Redesigning a nanobody against a response regulator

The target is a response regulator from Nibrella saemangeumensis, or possibly one domain of it: MSSIRNSLIYIVDDHHPDRQLLLYELEKQCTNCHIIGFVSGSSLFSILQDTSRHRLPNLILLSLHMQGVDGPAILDFIKTNPVFRRIPVIIMAHRASPEEVMLSYDKGSTAFMNKPQSAAQAETMVAVINHYWLDVAELPMGYK

The starting binder is a nanobody, numbered sequentially along its chain: EVQLVESGGGLVQAGGSLRLSCVASGIDVSTRILAWYRQPPGNERDWVATIYKERINYADSVKGRFTVSRDNAKNTLYLQMNSLEPEDTATYYCWDEQNNIWGQGTLVTVSS

A model of the two together, with the target as the first chain:
């Protein structure tokens, strides 16, 4: 039996409304997806470093602006680790300076997207993510 | 193994300053995600600041008054606290976020 589209997606965002909007749309549009939301870098690091856990996420949606450990720091942590660096990371922000966008790509982000500000925008953006990243693109195997 | 030891707490008048130290062993402060938290009496721990490499982020309540720095040669993280207010009274903790290791804490009391 095939589970070709059984994707594991992490959403890392300390802003509850933004995180819930994406989670809702992903669950609605991707029935074979498992989505886990993280409110902090520490909870993300705990899961990634758990040696009894062999599954890695196939995709991370990471907020650029966060309190505590922010998006650029989390991105650098992931991309400088020989095991985690293969995980595609899409950085998301409501607003970013050209310098912030450039730094994100320099640190190895896979893409940079604007956060949706409405349910309609979220529906459209998730449709694009679902179609390209979860259907068309060949992603690395999500195992350690 | 990993150990964090805070010091520098004490009694200070409102408007005063203190510098807290967190001496680390078993990790390298220059590459680790480290944070300062504080626990006011009878309350939960509140985030104060986080440092990772060249990136430092502060809670809104301390922004402009508190400064995080480190001395890599001494493997020590600092919290410079200026313009202290009675609301800053708390036990201050250093935290290695990556390993979830806390120091013992150092008490800061700000009197009016």
């Amino acid at each position: 039996m095939s589970s070709i589209r059984n994707s594991l997606i992490y959403i890392v965002d300390d802003h509850h409304p933004d995180r819930q909007l994406l989670l809702y749309e992903l669950e609605k549009q991707c029935t074979n997806c498992h989505i886990i939301g993280f409110v902090s870098g520490s909870s993300l690091f705990s899961i990634l470093q758990d040696t009894s856990r062999h599954r890695l996420p196939n995709l991370i949606l990471l907020s650029l602006h966060m309190q505590g450990v922010d998006g650029p720091a989390i991105l650098d942590f992931i991309k400088t680790n020989p095991v985690f660096r293969r995980i595609p990371v899409i950085i998301m922000a409501h607003r970013a300076s050209p310098e912030e966008v450039m730094l994100s790509y320099d640190k190895g982000s896979t893409a940079f997207m604007n956060k949706p500000q409405s349910a309609a925008q979220a529906e459209t953006m998730v449709a694009v993510i679902n179609h390209y990243w979860l259907d068309v693109a060949e992603l690395p195997m999500g195992y350690k | 193994e990993v150990q964090l030891v805070e010091s520098g707490g004490g009694l200070v008048q409102a408007g005063g300053s203190l510098r807290l130290s967190c001496v680390a062993s078993g990790i390298d402060v220059s590459t680790r995600i480290l944070a300062w938290y504080r626990q006011p009496p009878g309350n939960e721990r509140d985030w104060v600041a986080t440092i990772y490499k060249e990136r430092i982020n502060y809670a809104d309540s301390v922004k402009g008054r508190f400064t995080v720095s480190r001395d890599n040669a001494k493997n020590t993280l600092y919290l410079q606290m200026n313009s202290l207010e009675p609301e800053d009274t708390a036990t201050y903790y250093c935290w290695d976020e990556q390993n979830n290791i806390w120091g013992q804490g150092t008490l800061v009391t700000v009197s009016s």

All structures and outcomes here are computed predictions, and none has been checked by experiment.

What happens if the binder takes tryptophan in place of Ile33 and tyrosine in place of Lys53? Ile33, in CDR1, rests against the target's Phe45 and Val69, while Lys53, in CDR2, forms a salt bridge with the target's Asp76. The pair is predicted to be very harmful, and the variant has no reliable placement on the target. The bulky tryptophan may crowd its neighbors, and tyrosine cannot keep a salt bridge, but the two effects cannot be separated.

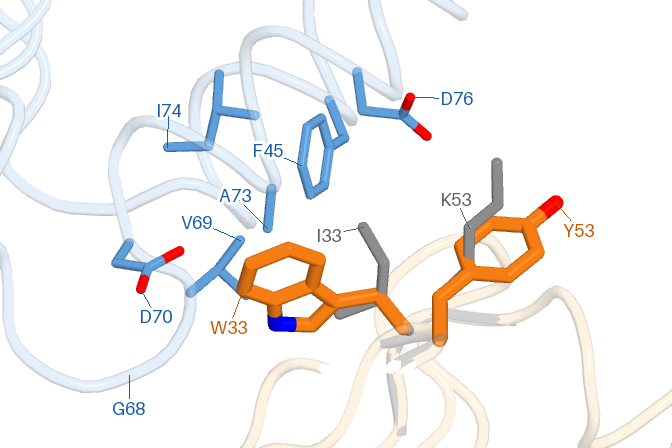
Tryptophan in place of Ile33 and tyrosine in place of Lys53 near the target's Phe45, Val69 and Asp76, with old side chains gray, new ones orange and target residues blue. Dashes in these pictures mark polar contacts in a single prediction; the text follows the consensus of the predictions, so the two can differ.

How does CDR2 respond to phenylalanine in place of Thr50 and histidine in place of Asn57? Thr50 lies against Gly68 and Val69 in a target loop, and Asn57 hydrogen bonds to that loop's Gly68 backbone and to Asp70. These swaps are expected to reduce affinity sharply. No convincing complex emerges, perhaps because the loop sits too close to leave room for rings.

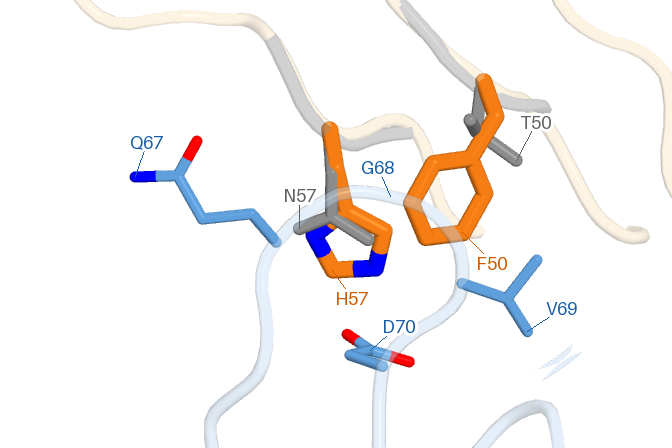
Phenylalanine in place of Thr50 and histidine in place of Asn57, beside the target's Gly68, Val69 and Asp70.

What about CDR3, with leucine in place of Glu97 and methionine in place of Gln98? Glu97 touches the target's Ser42 and hydrogen bonds to its backbone, while Gln98 uses its own backbone to bond with the target's Gln49. The change is predicted to do great harm, leaving the binder's position uncertain. Both swaps trade a polar side chain for a greasy one, and this round cannot show which matters.

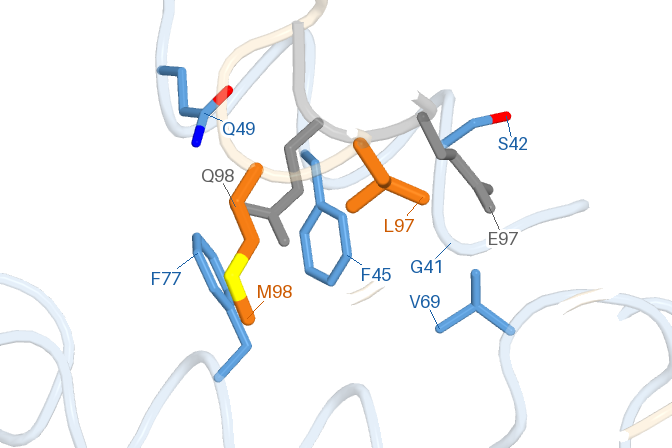
Leucine in place of Glu97 and methionine in place of Gln98, with the target's Ser42, Phe45 and Gln49.

What follows from leucine in place of Ile33 together with glycine in place of Arg55? Ile33 meets the target's Phe45 and Val69, and Arg55, in CDR2, pairs with the target's Asp70 while lying across Pro72 and Ala73. A large reduction in affinity is expected, with no dependable bound structure. Glycine removes a whole contacting side chain and may loosen the loop, though leucine's different branching could also contribute.

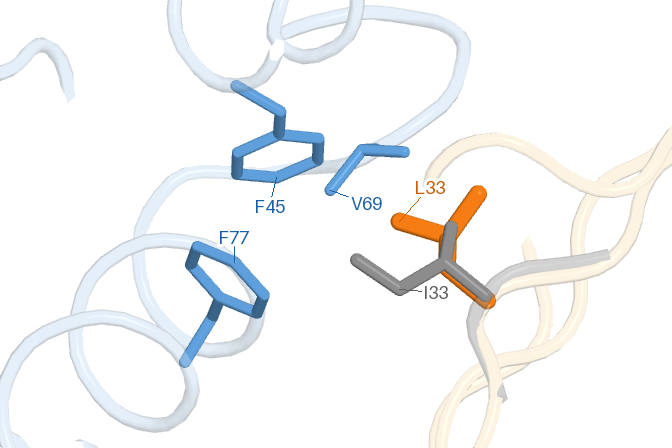
Leucine in place of Ile33, near the target's Phe45, Val69 and Phe77.

What does histidine in place of Lys53 do on its own, at the salt bridge to the target's Asp76? It is predicted to be very harmful, so the starting sequence remains the working design. The variant cannot be placed with confidence. Histidine is shorter than lysine and mostly uncharged at neutral pH, which suggests that this position needs a positive charge with enough reach.

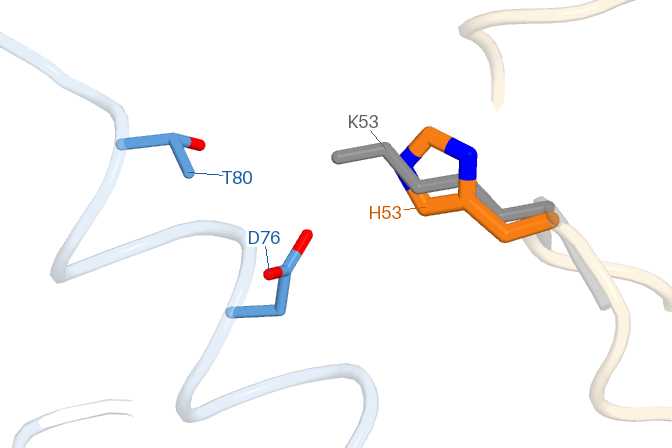
Histidine in place of Lys53, beside the target's Asp76 and Thr80.

How does the binder fare with serine in place of Ala59 and tryptophan in place of Gln98? Ala59, in CDR2, has no consistent contact with the target, and Gln98 offers only its backbone hydrogen bond to the target's Gln49. The pair is expected to enhance affinity greatly, and both swaps enter the working design.

Trp98 keeps the backbone bond and lays its rings against the target's Phe45, Gln49, Phe77 and Phe84. Nearby, the binder's Ile33 now reaches the target's Phe77, and Glu97 reaches Phe45. The binder's Asn57 gives up its bond to the target's Asp70 for one to the backbone of Met66. Since Ser59 still makes no lasting contact, covering the aromatic patch with tryptophan is the likelier explanation, although this round does not isolate it.

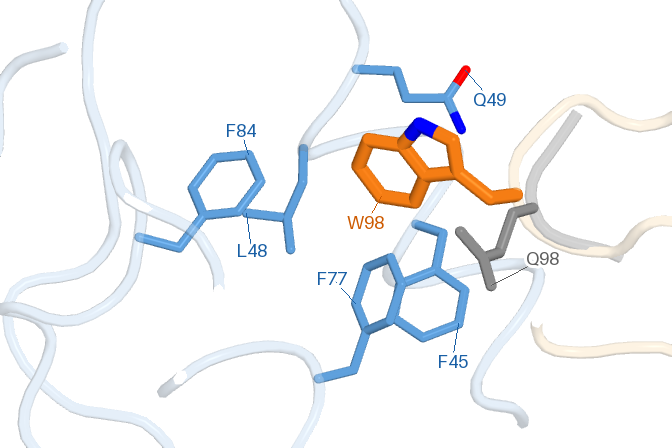
Tryptophan in place of Gln98, with the target's Phe45, Gln49, Phe77 and Phe84.

What comes of methionine in place of Trp98 along with arginine in place of Asn99? Trp98 covers the target's phenylalanine patch, whereas its CDR3 neighbor Asn99 only grazes the target's Gln49. This combination is predicted to be strongly harmful. Met98 touches only the target's Phe77, and Arg99 finds no regular partner. The binder's Asn57 also loses its bonds to the target backbone while regaining Asp70. Reduced coverage of the patch is a plausible cause, but arginine may share the blame.

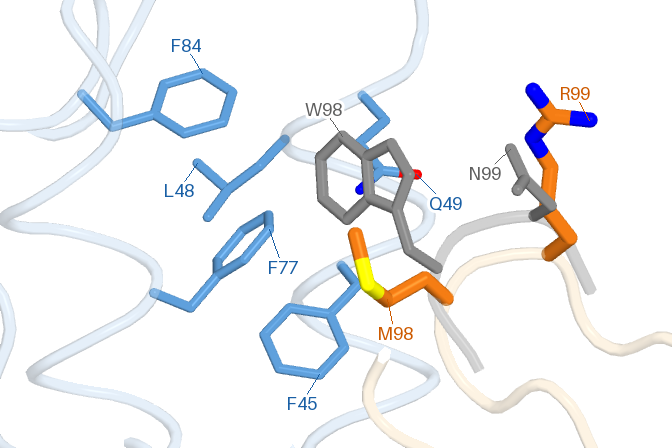
Methionine in place of Trp98 and arginine in place of Asn99, near the target's Phe45, Gln49, Phe77 and Phe84.

And if methionine in place of Trp98 is the only swap at that patch? Affinity is again expected to fall steeply. Met98 retains the target's Phe77 but loses Phe45, Gln49 and Phe84, and the binder's Ile33 and Tyr52 slip off Phe77. Because Ser59 is still present, this result points to tryptophan itself. A slender, flexible chain probably cannot span the surface that its broad rings cover.

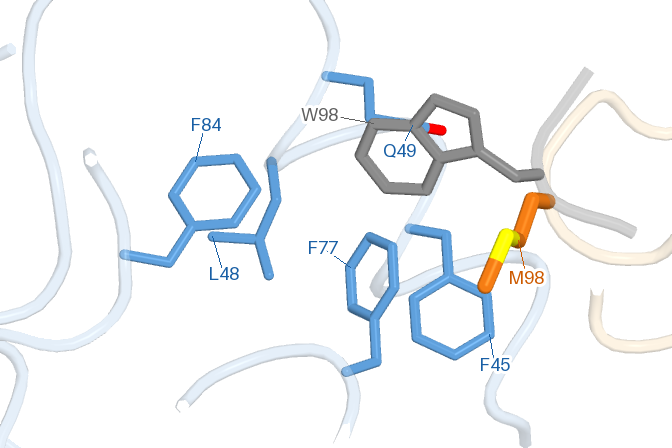
Methionine in place of Trp98, with the target's Phe45, Gln49, Phe77 and Phe84.

What if leucine in place of Glu97 accompanies methionine in place of Trp98? In the working design, Glu97 bonds to the target's Ser42 backbone and touches Ser42, Phe45 and Val69, next to Trp98 on the aromatic patch. The two together are predicted to be very harmful, and no trustworthy arrangement appears. Methionine already causes a large loss alone, so this says little about leucine.

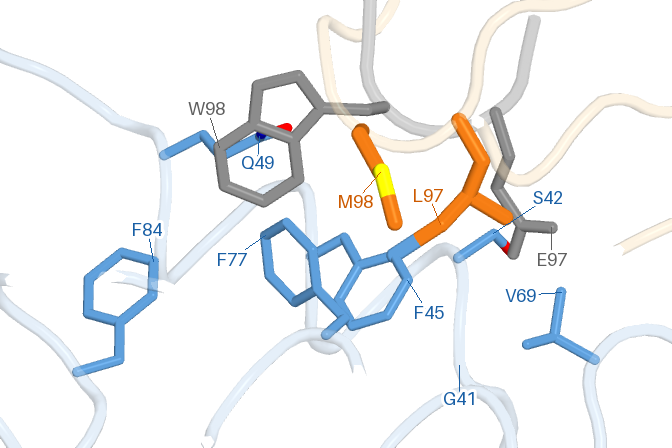
Leucine in place of Glu97 and methionine in place of Trp98, near the target's Ser42, Phe45, Phe77 and Phe84.

What is the effect of tyrosine in place of Arg55, which has a salt bridge to the target's Asp70 and leans on Pro72 and Ala73? The swap is predicted to be helpful and joins the working design. Tyr55 keeps the contacts with the target's Pro72 and Ala73 and adds Asp76. The salt bridge goes, as does a hydrogen bond from the binder's Tyr52 to the target's Asp76. A flat ring along this helix may be worth more than polar links that must compete with water.

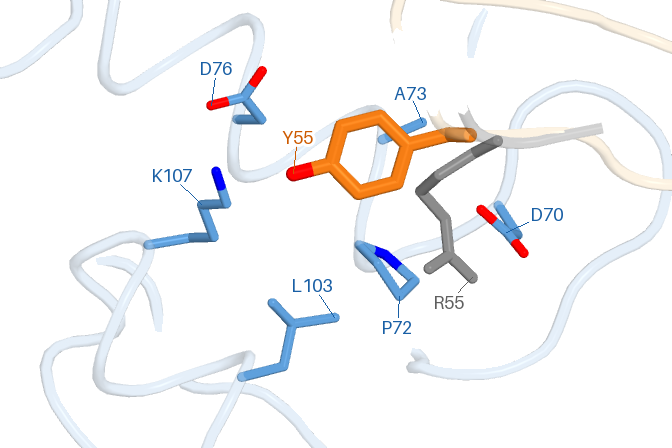
Tyrosine in place of Arg55, beside the target's Asp70, Pro72, Ala73 and Asp76.

How do serine in place of Thr50 and glutamine in place of Glu97 play out? Thr50 touches the target's Gly68 and Val69, and Glu97 meets the target's Ser42, Phe45 and Val69. The pair is expected to reduce affinity. Ser50 loses Gly68, while Gln97 loses Val69 and the hydrogen bond to the Ser42 backbone. Looser packing around the target loop, partly from the missing threonine methyl, could explain this, though neither swap is tested alone.

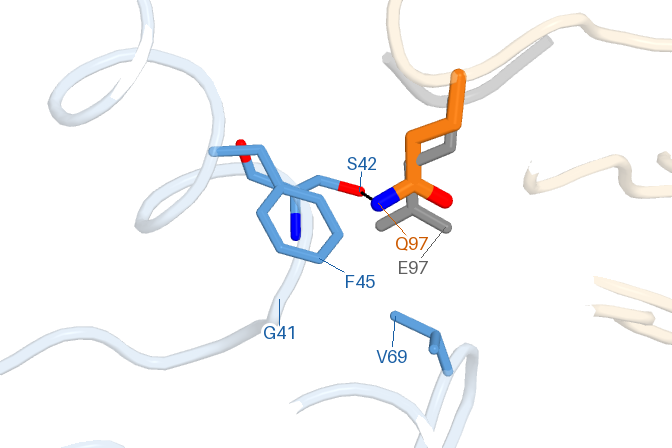
Glutamine in place of Glu97, with the target's Ser42, Phe45 and Val69.

What happens with phenylalanine in place of Tyr52 and leucine in place of Tyr55? Both CDR2 tyrosines lie on a target helix, the first against Ala73, Asp76 and Phe77, the second against Pro72, Ala73 and Asp76. Severe harm is predicted, and the complex is too uncertain to read. The loss of the hydroxyl groups, of the ring at position 55, or of both may be responsible.

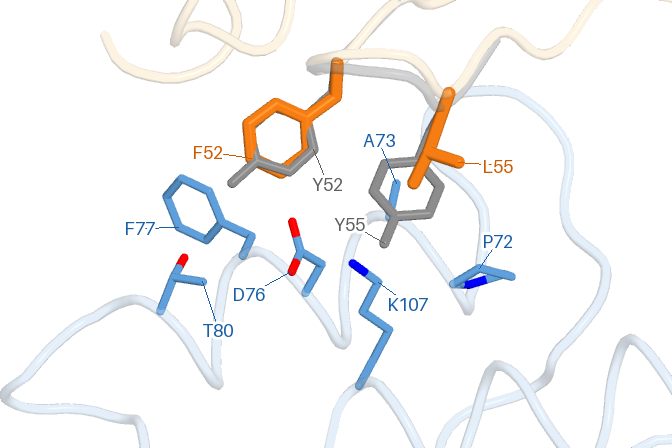
Phenylalanine in place of Tyr52 and leucine in place of Tyr55, near the target's Pro72, Ala73, Asp76 and Phe77.

What about isoleucine in place of Asn57, which now hydrogen bonds to the target's backbone at Met66 and Gly68? This is expected to reduce affinity greatly, and the binder settles into no clear position. Isoleucine's side chain cannot form hydrogen bonds, so it would probably cover polar backbone groups without giving them a partner.

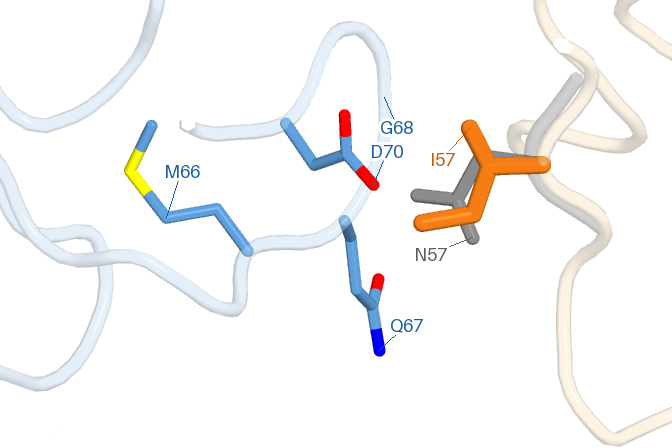
Isoleucine in place of Asn57, beside the target's Met66, Gln67, Gly68 and Asp70.

How does leucine in place of Glu97 fare by itself, given that glutamate bonds to the target's Ser42 backbone and touches Ser42, Phe45 and Val69? It is predicted to be harmless but brings no clear gain, so the working design keeps Glu97. Leu97 touches the same residues without the hydrogen bond. Packing may therefore count for more than charge here, and the earlier losses involving Leu97 more likely reflect the accompanying methionine at position 98.

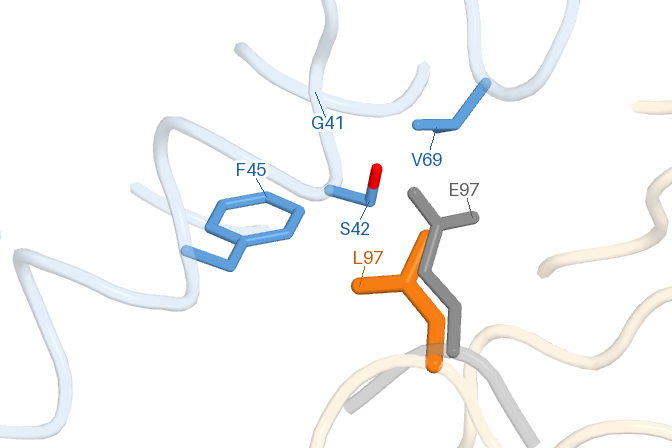
Leucine in place of Glu97, with the target's Ser42, Phe45 and Val69.

What does leucine in place of Tyr52 do, where the ring meets the target's Ala73, Asp76 and Phe77? The swap is predicted to be highly harmful. With no credible structure for the complex, the reason is an inference: leucine is hydrophobic, but it may lack the length and flat face needed to lie along this helix.

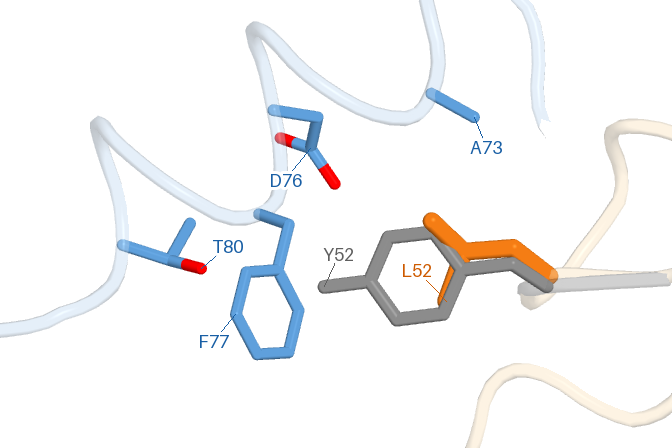
Leucine in place of Tyr52, near the target's Ala73, Asp76 and Phe77.

And what of leucine in place of Trp98, which contacts the target's Phe45, Gln49, Phe77 and Phe84? A reduction in affinity is expected, though a smaller one than with methionine. Leu98 holds on to Phe45 and Phe77 but loses Gln49 and Phe84, and the binder's Ile33 no longer meets the target's Phe77. The order of tryptophan, then leucine, then methionine matches how much of the patch each covers.

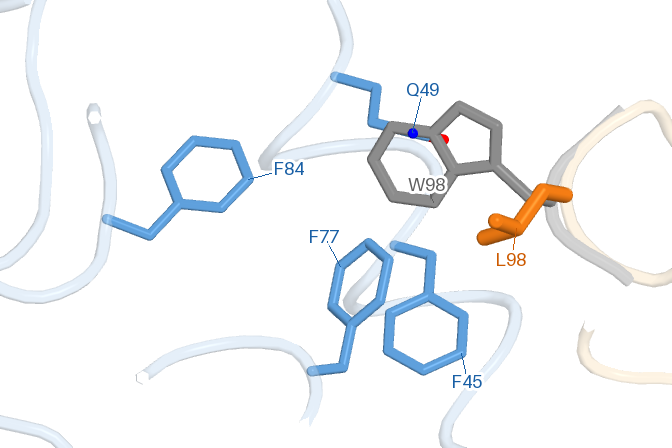
Leucine in place of Trp98, with the target's Phe45, Gln49, Phe77 and Phe84.

What results from alanine in place of Ile33, which sits among the target's Phe45, Val69 and Phe77? It is predicted to be harmful, and the working design keeps isoleucine. Ala33 merely brushes Val69. The binder's Trp98 loses the target's Phe84 and the bond to Gln49, and its Glu97 loses the target's Phe45. A new hydrogen bond from the binder's Lys53 to the target's Thr80 does not make up the difference. Isoleucine seems both to fill space and to support the neighboring CDR3 contacts.

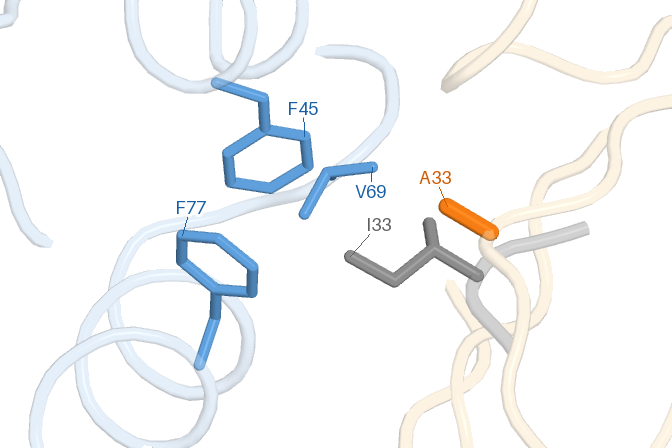
Alanine in place of Ile33, near the target's Phe45, Val69 and Phe77.

The best design overall carries tyrosine in place of Arg55, serine in place of Ala59 and tryptophan in place of Gln98. Its interface is modelled with confidence, and the swaps together are expected to enhance affinity greatly over the start.

Its sequence is: EVQLVESGGGLVQAGGSLRLSCVASGIDVSTRILAWYRQPPGNERDWVATIYKEYINYSDSVKGRFTVSRDNAKNTLYLQMNSLEPEDTATYYCWDEWNNIWGQGTLVTVSS

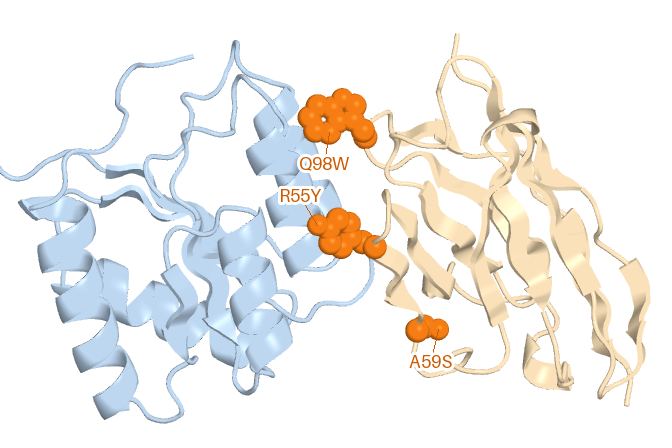
The whole final complex, with the target pale blue, the binder pale orange and the side chains that differ from the start as orange spheres.

Against this target, the predictions most clearly favor a broad aromatic side chain at binder position 98, where tryptophan covers the target's Phe45, Phe77 and Phe84. Beside it, they favor a medium-sized hydrophobic residue, Ile33, against the target's Phe45, Val69 and Phe77. Binder position 97 accepts either glutamate or leucine, both of which preserve the packing. Ser59 is carried along without evidence of a contribution of its own.

Along the target helix from Pro72 to Phe77, the predictions favor tyrosines at binder positions 52 and 55, with Lys53 supplying a positive charge to the target's Asp76. The binder's Glu54 also pairs with the target's Lys107 in the final model, though no round tests it. At the target loop from Met66 to Val69, they favor keeping the binder's compact, polar Asn57 for its bonds to the backbone, alongside Thr50 and the untested framework residue Trp47.

The predictions argue against shrinking binder residues 33 or 98, removing the ring at 52, neutralizing 53 or making 57 hydrophobic. Polar contacts are best judged individually: those of Lys53 and Asn57 appear important, while the salt bridge of Arg55 and the hydrogen bond of Glu97 can be given up when the replacement packs well.